# Shaping an antibody against amicyanin

Our target was amicyanin, from Alphaproteobacteria: MKPTFVMLIAAALVTGPALGADHEVMIRGMAFQPASLSVSPGDTVTLVNAEGAAHTATARGGGFDTGRLKRDQSATIRIAAAGSLSYFCKLHPAMKGRIAAR

Our starting binder was this antibody Fv: VH: QVQLVQSGAEVKKPGASVKVSCKASGYTFTGDDINWVRQAPGQGLEWMGWILPGIGNTDYAQKVQGRVTMTADTSTSTAYMDLRSLRSDDTAVYYCARASYEFVHVFMDVWGQGTTVTVSS VL: DIVMTQTPLSLSVTPGQPASISCKSSQSVVDDNGINELYWYLQKPGQPPQLLIYEASNRFSGVPDRFSGSGSGTDFTLKISRVEAEDVGIYYCMQSLSRPDTFGQGTKVEIK

A model of the two together, with the target as the first chain:
Amino acid sequence: MKPTFVMLIAAALVTGPALGADHEVMIRGMAFQPASLSVSPGDTVTLVNAEGAAHTATARGGGFDTGRLKRDQSATIRIAAAGSLSYFCKLHPAMKGRIAAR
Amino acid sequence: QVQLVQSGAEVKKPGASVKVSCKASGYTFTGDDINWVRQAPGQGLEWMGWILPGIGNTDYAQKVQGRVTMTADTSTSTAYMDLRSLRSDDTAVYYCARASYEFVHVFMDVWGQGTTVTVSS
Amino acid sequence: DIVMTQTPLSLSVTPGQPASISCKSSQSVVDDNGINELYWYLQKPGQPPQLLIYEASNRFSGVPDRFSGSGSGTDFTLKISRVEAEDVGIYYCMQSLSRPDTFGQGTKVEIK
Repeated sequence: MKPTFVMLIAAALVTGPALGADHEVMIRGMAFQPASLSVSPGDTVTLVNAEGAAHTATARGGGFDTGRLKRDQSATIRIAAAGSLSYFCKLHPAMKGRIAAR
Repeated sequence: QVQLVQSGAEVKKPGASVKVSCKASGYTFTGDDINWVRQAPGQGLEWMGWILPGIGNTDYAQKVQGRVTMTADTSTSTAYMDLRSLRSDDTAVYYCARASYEFVHVFMDVWGQGTTVTVSS
Repeated sequence: DIVMTQTPLSLSVTPGQPASISCKSSQSVVDDNGINELYWYLQKPGQPPQLLIYEASNRFSGVPDRFSGSGSGTDFTLKISRVEAEDVGIYYCMQSLSRPDTFGQGTKVEIK
């Protein structure tokens, strides 16, 4: 016998004010992994340098710049609004990434 | 030409704070890091941290974490290093230095003249 | 922290003679791309440090060709082929592979 009341709706109501999800981008093999990331506005992205070469994650147009991340350093950026952000490494400009917020 | 010009010498008592300024000219201030490096009398060089002006991201050496704040004012192209709870072993010449990202190289290529900070009772 | 050890700590050199300074790191300063994150600075009397060599062997702009850097991994050398009076000062190696950036103790070069 299953309860037929709105308890499944109450489980959805347990989602109080949404804290954004955190997404991880690993910097490894001279690449952002994943290079293309989908998020929601309010989410955060944490970039972690897993290798010995220093890297940055620098948004085109100046929206964010982690500065130099050495091995095992990380930086967290907040994605405030819907849109697309292209970014690159200032030390290795062929390294590119993209964050799409919908 | 690229220049970094620092504020003048300071004499402080233990427990006080000091704020050293570093005025940049001749380049795009917000594109490169400003590093702070100090040198105690008769000693070698010690890296303290950097700030990326504009965005304001920082990285501080563990030895000064919690006592240092690095800031920048983009309207005046001036970086600041504020060191609190001064001790006698903070007596040093404090340098600012630009770390340029030119051509996939990062090196401290331009240095300020230094600011002597003396901490004594 | 990576410890940088310079030898000798002091040199007294006859003008026109060569000088050689050794810098040894407590662990490798080579990144995943084979780049040695090793730098040489000169601090002349009463002046801030100035960059001489970047990435172990590349002369910075305006640095005379009598200065050369060599080595890889943990063992590095700065050579001055003919010391001039203007070369007097303290020479520092620095690594920037691992946080924090660390300097050697310095090597004082004097003219005798």

Residues are numbered sequentially along each chain, rather than by an antibody convention. Every structure and binding outcome here was predicted by computation, not measured.

The site consisted mostly of loops. Amicyanin's Arg68 and Lys70 formed salt bridges with heavy-chain Asp33 and light-chain Asp101, respectively. The third heavy-chain loop covered the target's Leu91 and Pro93, the second lay along its Asp65 and Gly67, and the first light-chain loop reached its Met30 and Ala53.

## 1. Heavy-chain 52, light-chain 33 and 98

We began with asparagine in place of heavy-chain Leu52, phenylalanine in place of light-chain Asn33, and aspartate in place of light-chain Ser98. According to the prediction, this variant bound better than the start, and it became the running best.

The phenylalanine kept the contact with amicyanin's Met30 and added Glu51 and Ala53. Heavy-chain 52 shifted from target Asp65 to Thr66 and Gly67, while light-chain 98 stayed peripheral. Target Arg68 switched its salt bridge from heavy-chain Asp33 to light-chain Glu37. Broader packing may have helped, but no replacement could be credited alone.

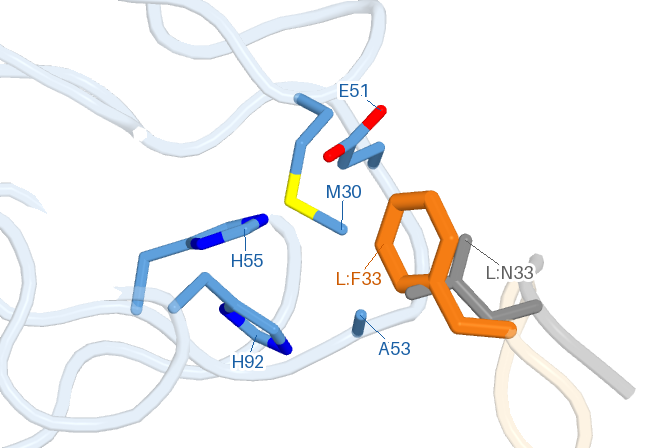
Phenylalanine (orange) in place of light-chain Asn33 (gray), with target Met30, Glu51 and Ala53 (blue). Throughout, dashed lines are the polar contacts of just the one model drawn; the description keeps to bonds found in a majority of the models.

## 2. Light-chain 99

Swapping in serine for light-chain Arg99 left a stronger predicted binder, which we carried forward.

The arginine had rested against amicyanin's Lys70 and Gln73. Serine hardly reached either, and heavy-chain Trp50 regained contact with target Arg68. Removing a bulky positive group from beside a lysine plausibly outweighed the lost packing.

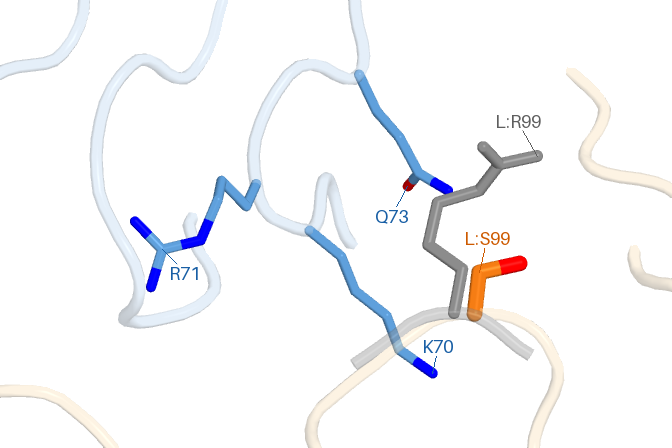
Serine in place of light-chain Arg99, with target Lys70, Arg71 and Gln73.

## 3. Heavy-chain 101

With tryptophan in place of heavy-chain Tyr101, computed affinity turned out lower, so tyrosine stayed.

Both rings lay against amicyanin's Thr56, Lys90 and Leu91, but heavy-chain Val106 now lost contact with that leucine. The larger ring may have disturbed its neighbor's fit.

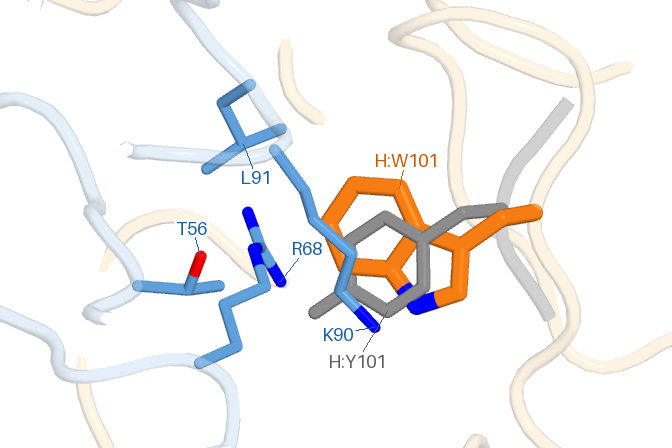
Tryptophan in place of heavy-chain Tyr101, with target Thr56, Lys90 and Leu91.

## 4. Light-chain 31 and 37

Next, the light chain took glutamate in place of Asp31 and glutamine in place of Glu37. Our calculations indicated that the pair was roughly neutral toward complex formation, and the running best stood.

Position 31 still touched amicyanin's Ala53, while position 37 exchanged its salt bridge with target Arg68 for a hydrogen bond. A negative charge at 37 therefore seemed dispensable.

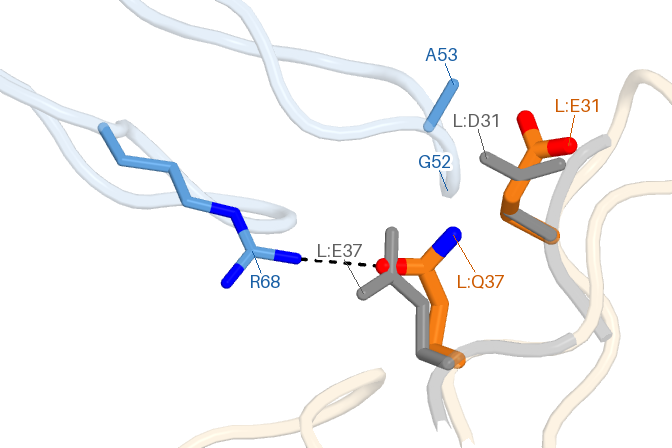
Glutamate and glutamine in place of light-chain Asp31 and Glu37, with target Gly52, Ala53 and Arg68.

## 5. Heavy-chain 33, light-chain 32

This step put glutamate in place of heavy-chain Asp33 and methionine in place of light-chain Asp32. The variant was predicted to bind much like the running best and was not kept.

Glutamate added a salt bridge with amicyanin's Arg68, and methionine removed a negative charge near its Glu51. However, heavy-chain Trp50 came away from target Gly67 and Arg68, so gains and losses may have cancelled.

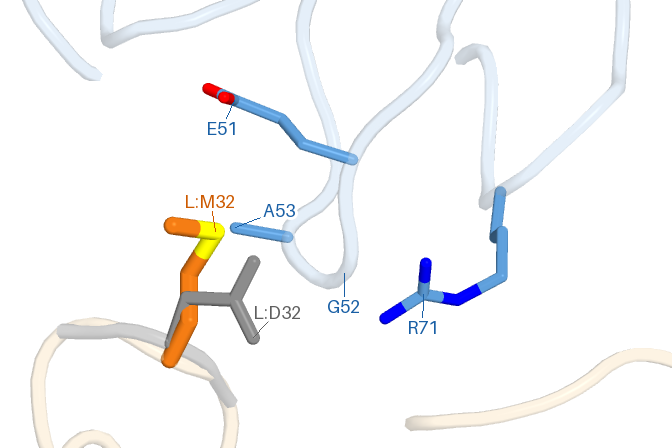
Methionine in place of light-chain Asp32, with target Glu51, Gly52 and Arg71.

## 6. Heavy-chain 33, light-chain 96 and 101

Glutamate in place of heavy-chain Asp33 returned, alongside asparagine in place of light-chain Ser96 and tyrosine in place of light-chain Asp101. These swaps left a far weaker predicted binder, which we set aside.

No reliable complex emerged. Previously, Ser96 had hydrogen-bonded to amicyanin's Arg68 and Lys70, and Asp101 had paired with that lysine's charge. Since the glutamate was tolerated in step 5, suspicion fell on the light-chain replacements.

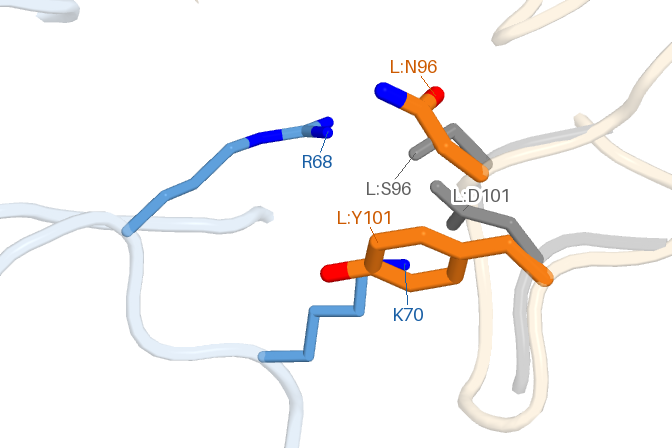
Asparagine and tyrosine in place of light-chain Ser96 and Asp101, laid onto the earlier pose, with target Arg68 and Lys70.

## 7. Heavy-chain 52, 57 and 59

The heavy chain then received leucine in place of Asn52, threonine in place of Asn57, and histidine in place of Asp59. Modeled affinity turned out much lower, and none was retained.

Leucine touched amicyanin's Asp65 instead of Thr66 and Gly67, and position 57's hydrogen bond moved from the target backbone at Thr66 to Asp65. Heavy-chain Ile55 lost contact with that aspartate, although histidine preserved the bond to target Gln73. The loop perhaps sat less comfortably, but individual effects could not be separated.

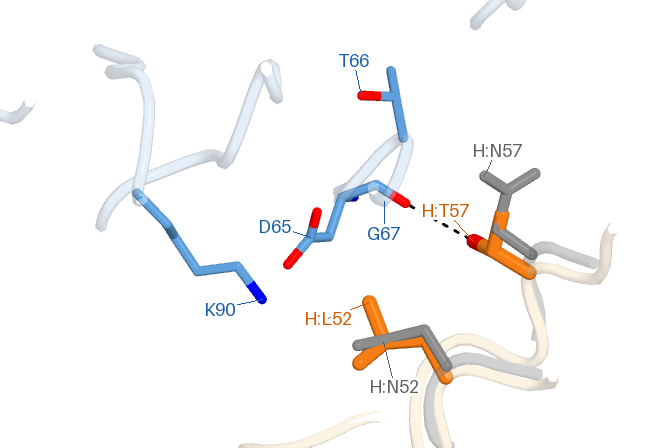
Threonine and leucine in place of heavy-chain Asn57 and Asn52, with the old binder laid onto the new pose beside target Asp65, Thr66 and Gly67.

## 8. Heavy-chain 52 and 106, light-chain 32

Here we had lysines in place of heavy-chain Asn52 and Val106, with glutamine in place of light-chain Asp32. Our calculations indicated that this strongly disfavored complex formation, so the running best remained.

The variant could not be placed with confidence. Val106 had nestled against amicyanin's Arg68 and Leu91, where a lysine might suffer both repulsion and burial, though the other replacements could also have contributed.

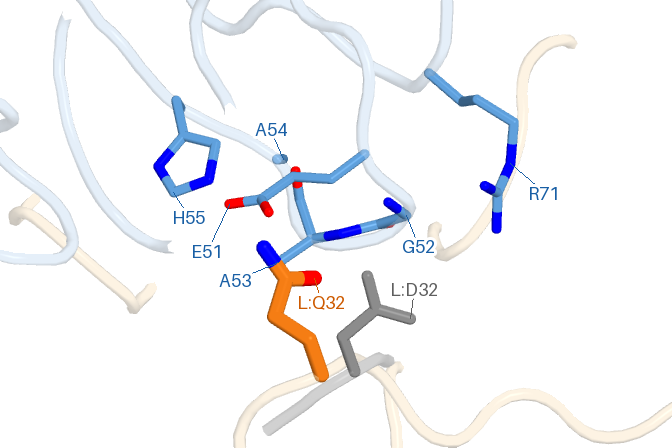
Glutamine in place of light-chain Asp32, laid onto the earlier pose, with target Glu51, Gly52 and Arg71.

## 9. Heavy-chain 59, light-chain 96

With glutamate in place of heavy-chain Asp59 and glycine in place of light-chain Ser96, the antibody was predicted to bind far worse. We dropped both.

Glutamate maintained the hydrogen bond to amicyanin's Gln73. Glycine kept only a backbone bond to target Lys70, surrendering serine's other bonds to Lys70 and Arg68. As in step 6, losing the serine was a likely, though unisolated, cause.

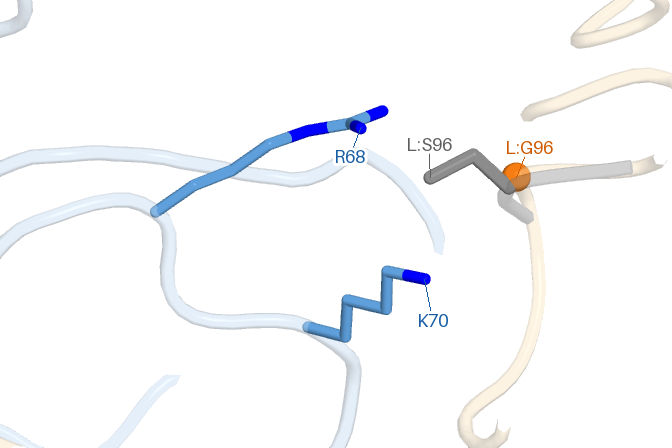
Glycine in place of light-chain Ser96, with target Arg68 and Lys70.

## 10. Light-chain 33

Swapping in methionine for light-chain Phe33 left an about equally good predicted binder, so the running best was unchanged.

Methionine held on to amicyanin's Met30 but gave up Ala53, suggesting that a flexible hydrophobic side chain could serve about as well as this ring.

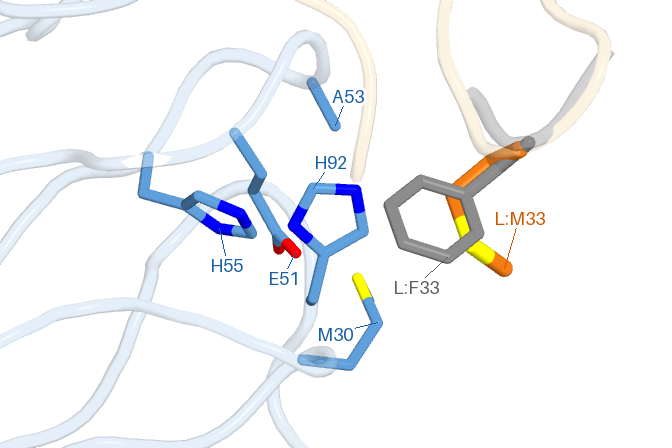
Methionine in place of light-chain Phe33, with target Met30, Glu51 and Ala53.

## 11. Heavy-chain 101 and 104

Tryptophan in place of heavy-chain Tyr101 reappeared, with glutamine in place of heavy-chain Val104. Predicted affinity came out far lower, and neither was kept.

Heavy-chain Val106 again lost amicyanin's Leu91, while glutamine met the target's Leu91 and Pro93, as valine had. The setback exceeded that of tryptophan alone, suggesting that a polar amide suited this hydrophobic patch poorly.

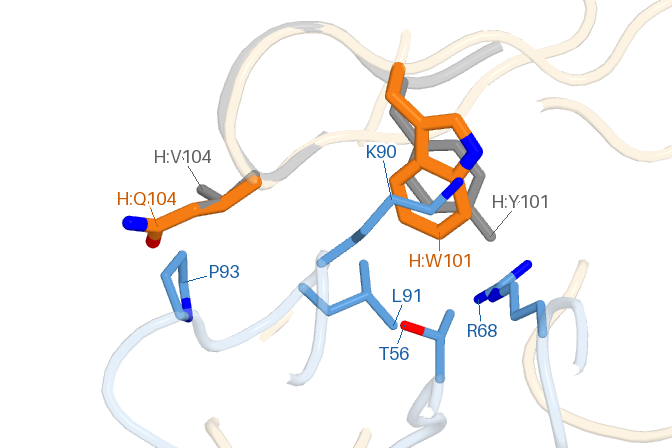
Tryptophan and glutamine in place of heavy-chain Tyr101 and Val104, with target Lys90, Leu91 and Pro93.

## 12. Heavy-chain 57, 101 and 103

Now the heavy chain carried glutamate in place of Asn57, arginine in place of Tyr101, and proline in place of Phe103. By our calculations, the combination heavily disfavored binding, and we discarded it.

Without a trustworthy pose, explanations were tentative. Arginine brought positive charge where tyrosine had touched amicyanin's Lys90, proline may have bent the loop, and glutamate may have broken Asn57's hydrogen bond to the target's Thr66 backbone.

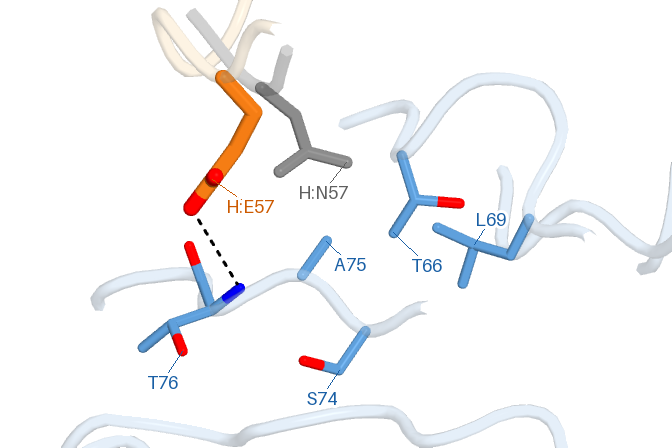
Glutamate in place of heavy-chain Asn57, with target Thr66, Ser74 and Ala75.

## 13. Light-chain 33 and 37

The light chain next took tyrosine in place of Phe33 and tryptophan in place of Glu37. According to the prediction, this variant bound better, and it became the running best.

Tyrosine retained the packing against amicyanin's Met30 and Ala53, adding hydrogen bonds to its Glu51 and the Met30 backbone. Tryptophan traded the salt bridge with target Arg68 for packing against Arg68 and Leu91; aromatic rings generally suit both arginine and leucine. Together, these gains apparently outweighed hydrogen bonds lost at heavy-chain Asp33 and the light-chain Ser96 backbone.

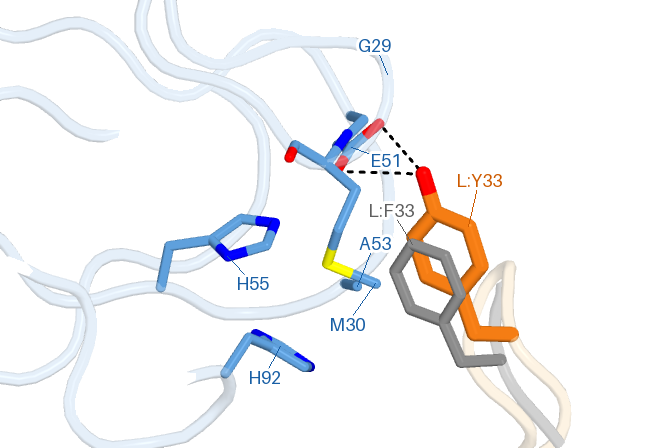
Tyrosine in place of light-chain Phe33, with target Met30, Glu51 and Ala53.

## 14. Heavy-chain 103

Putting aspartate in place of heavy-chain Phe103 left predicted binding about the same, and phenylalanine stayed.

Either side chain only grazed amicyanin's Lys90, which probably explained why such different chemistry mattered so little.

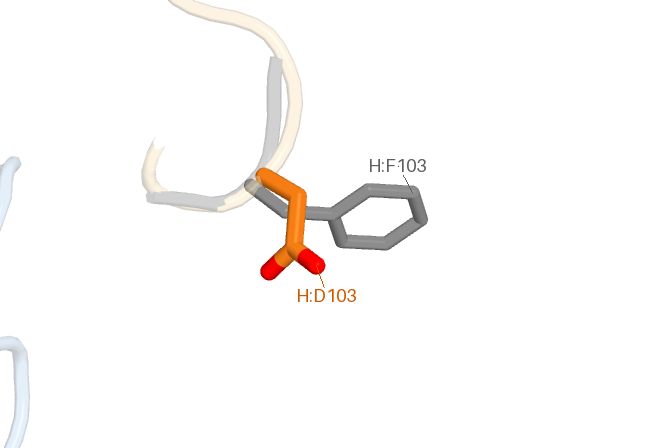
Aspartate in place of heavy-chain Phe103, with no target residue close enough to draw.

## 15. Heavy-chain 101, light-chain 98

With glutamate in place of heavy-chain Tyr101 and tryptophan in place of light-chain Asp98, computed affinity turned out much lower. Both were rejected.

Glutamate formed salt bridges with amicyanin's Arg68 and Lys90 but abandoned tyrosine's contacts with its Thr56 and Leu91. Position 98 still scarcely reached target Lys70. The likelier reading was that charge pairing could not replace the ring's packing, although tryptophan may have shared the blame.

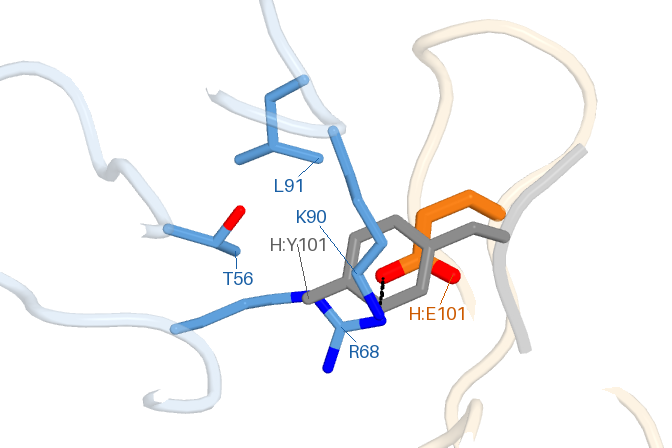
Glutamate in place of heavy-chain Tyr101, with target Thr56, Arg68, Lys90 and Leu91.

## What amicyanin asked of a binder

The best design overall came from step 13: VH: QVQLVQSGAEVKKPGASVKVSCKASGYTFTGDDINWVRQAPGQGLEWMGWINPGIGNTDYAQKVQGRVTMTADTSTSTAYMDLRSLRSDDTAVYYCARASYEFVHVFMDVWGQGTTVTVSS VL: DIVMTQTPLSLSVTPGQPASISCKSSQSVVDDYGINWLYWYLQKPGQPPQLLIYEASNRFSGVPDRFSGSGSGTDFTLKISRVEAEDVGIYYCMQSLDSPDTFGQGTKVEIK

It combined heavy-chain Asn52 with light-chain Tyr33, Trp37, Asp98 and Ser99. It was predicted to bind far better than the start, through a confidently modeled interface.

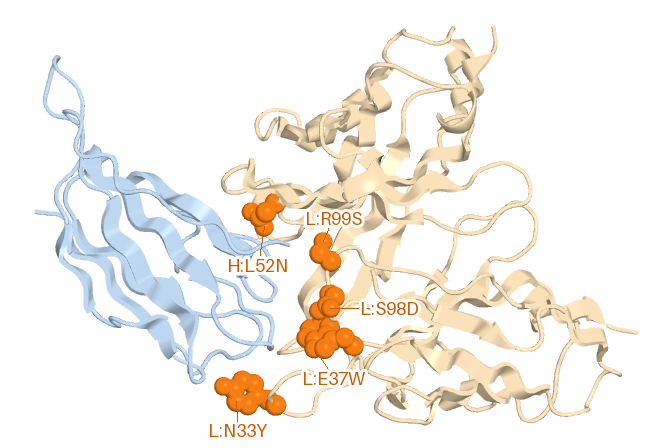
The final complex, with amicyanin pale blue, the antibody pale orange, and side chains differing from the start as orange spheres.

In the heavy chain, the predictions favored Tyr101 and the small hydrophobic Val104 and Val106 around amicyanin's Leu91. They also favored a second loop with Trp50, Asn52 and Ile55 packing along the target's stretch from Phe64 to Arg68, and Asn57 and Asp59 supplying hydrogen bonds.

In the light chain, they favored tyrosine at 33 beside target Met30 and Glu51, together with tryptophan at 37 against target Arg68. A small, uncharged residue suited position 99, while Ser96 and the acidic Asp101 appeared worth preserving as partners for target Arg68 and Lys70, respectively.

The predictions argued against arginine at light-chain 99 and tryptophan at heavy-chain 101. Less directly, through combined replacements, they discouraged charged or polar substitutes over the target's Leu91 patch, even where these offered new salt bridges.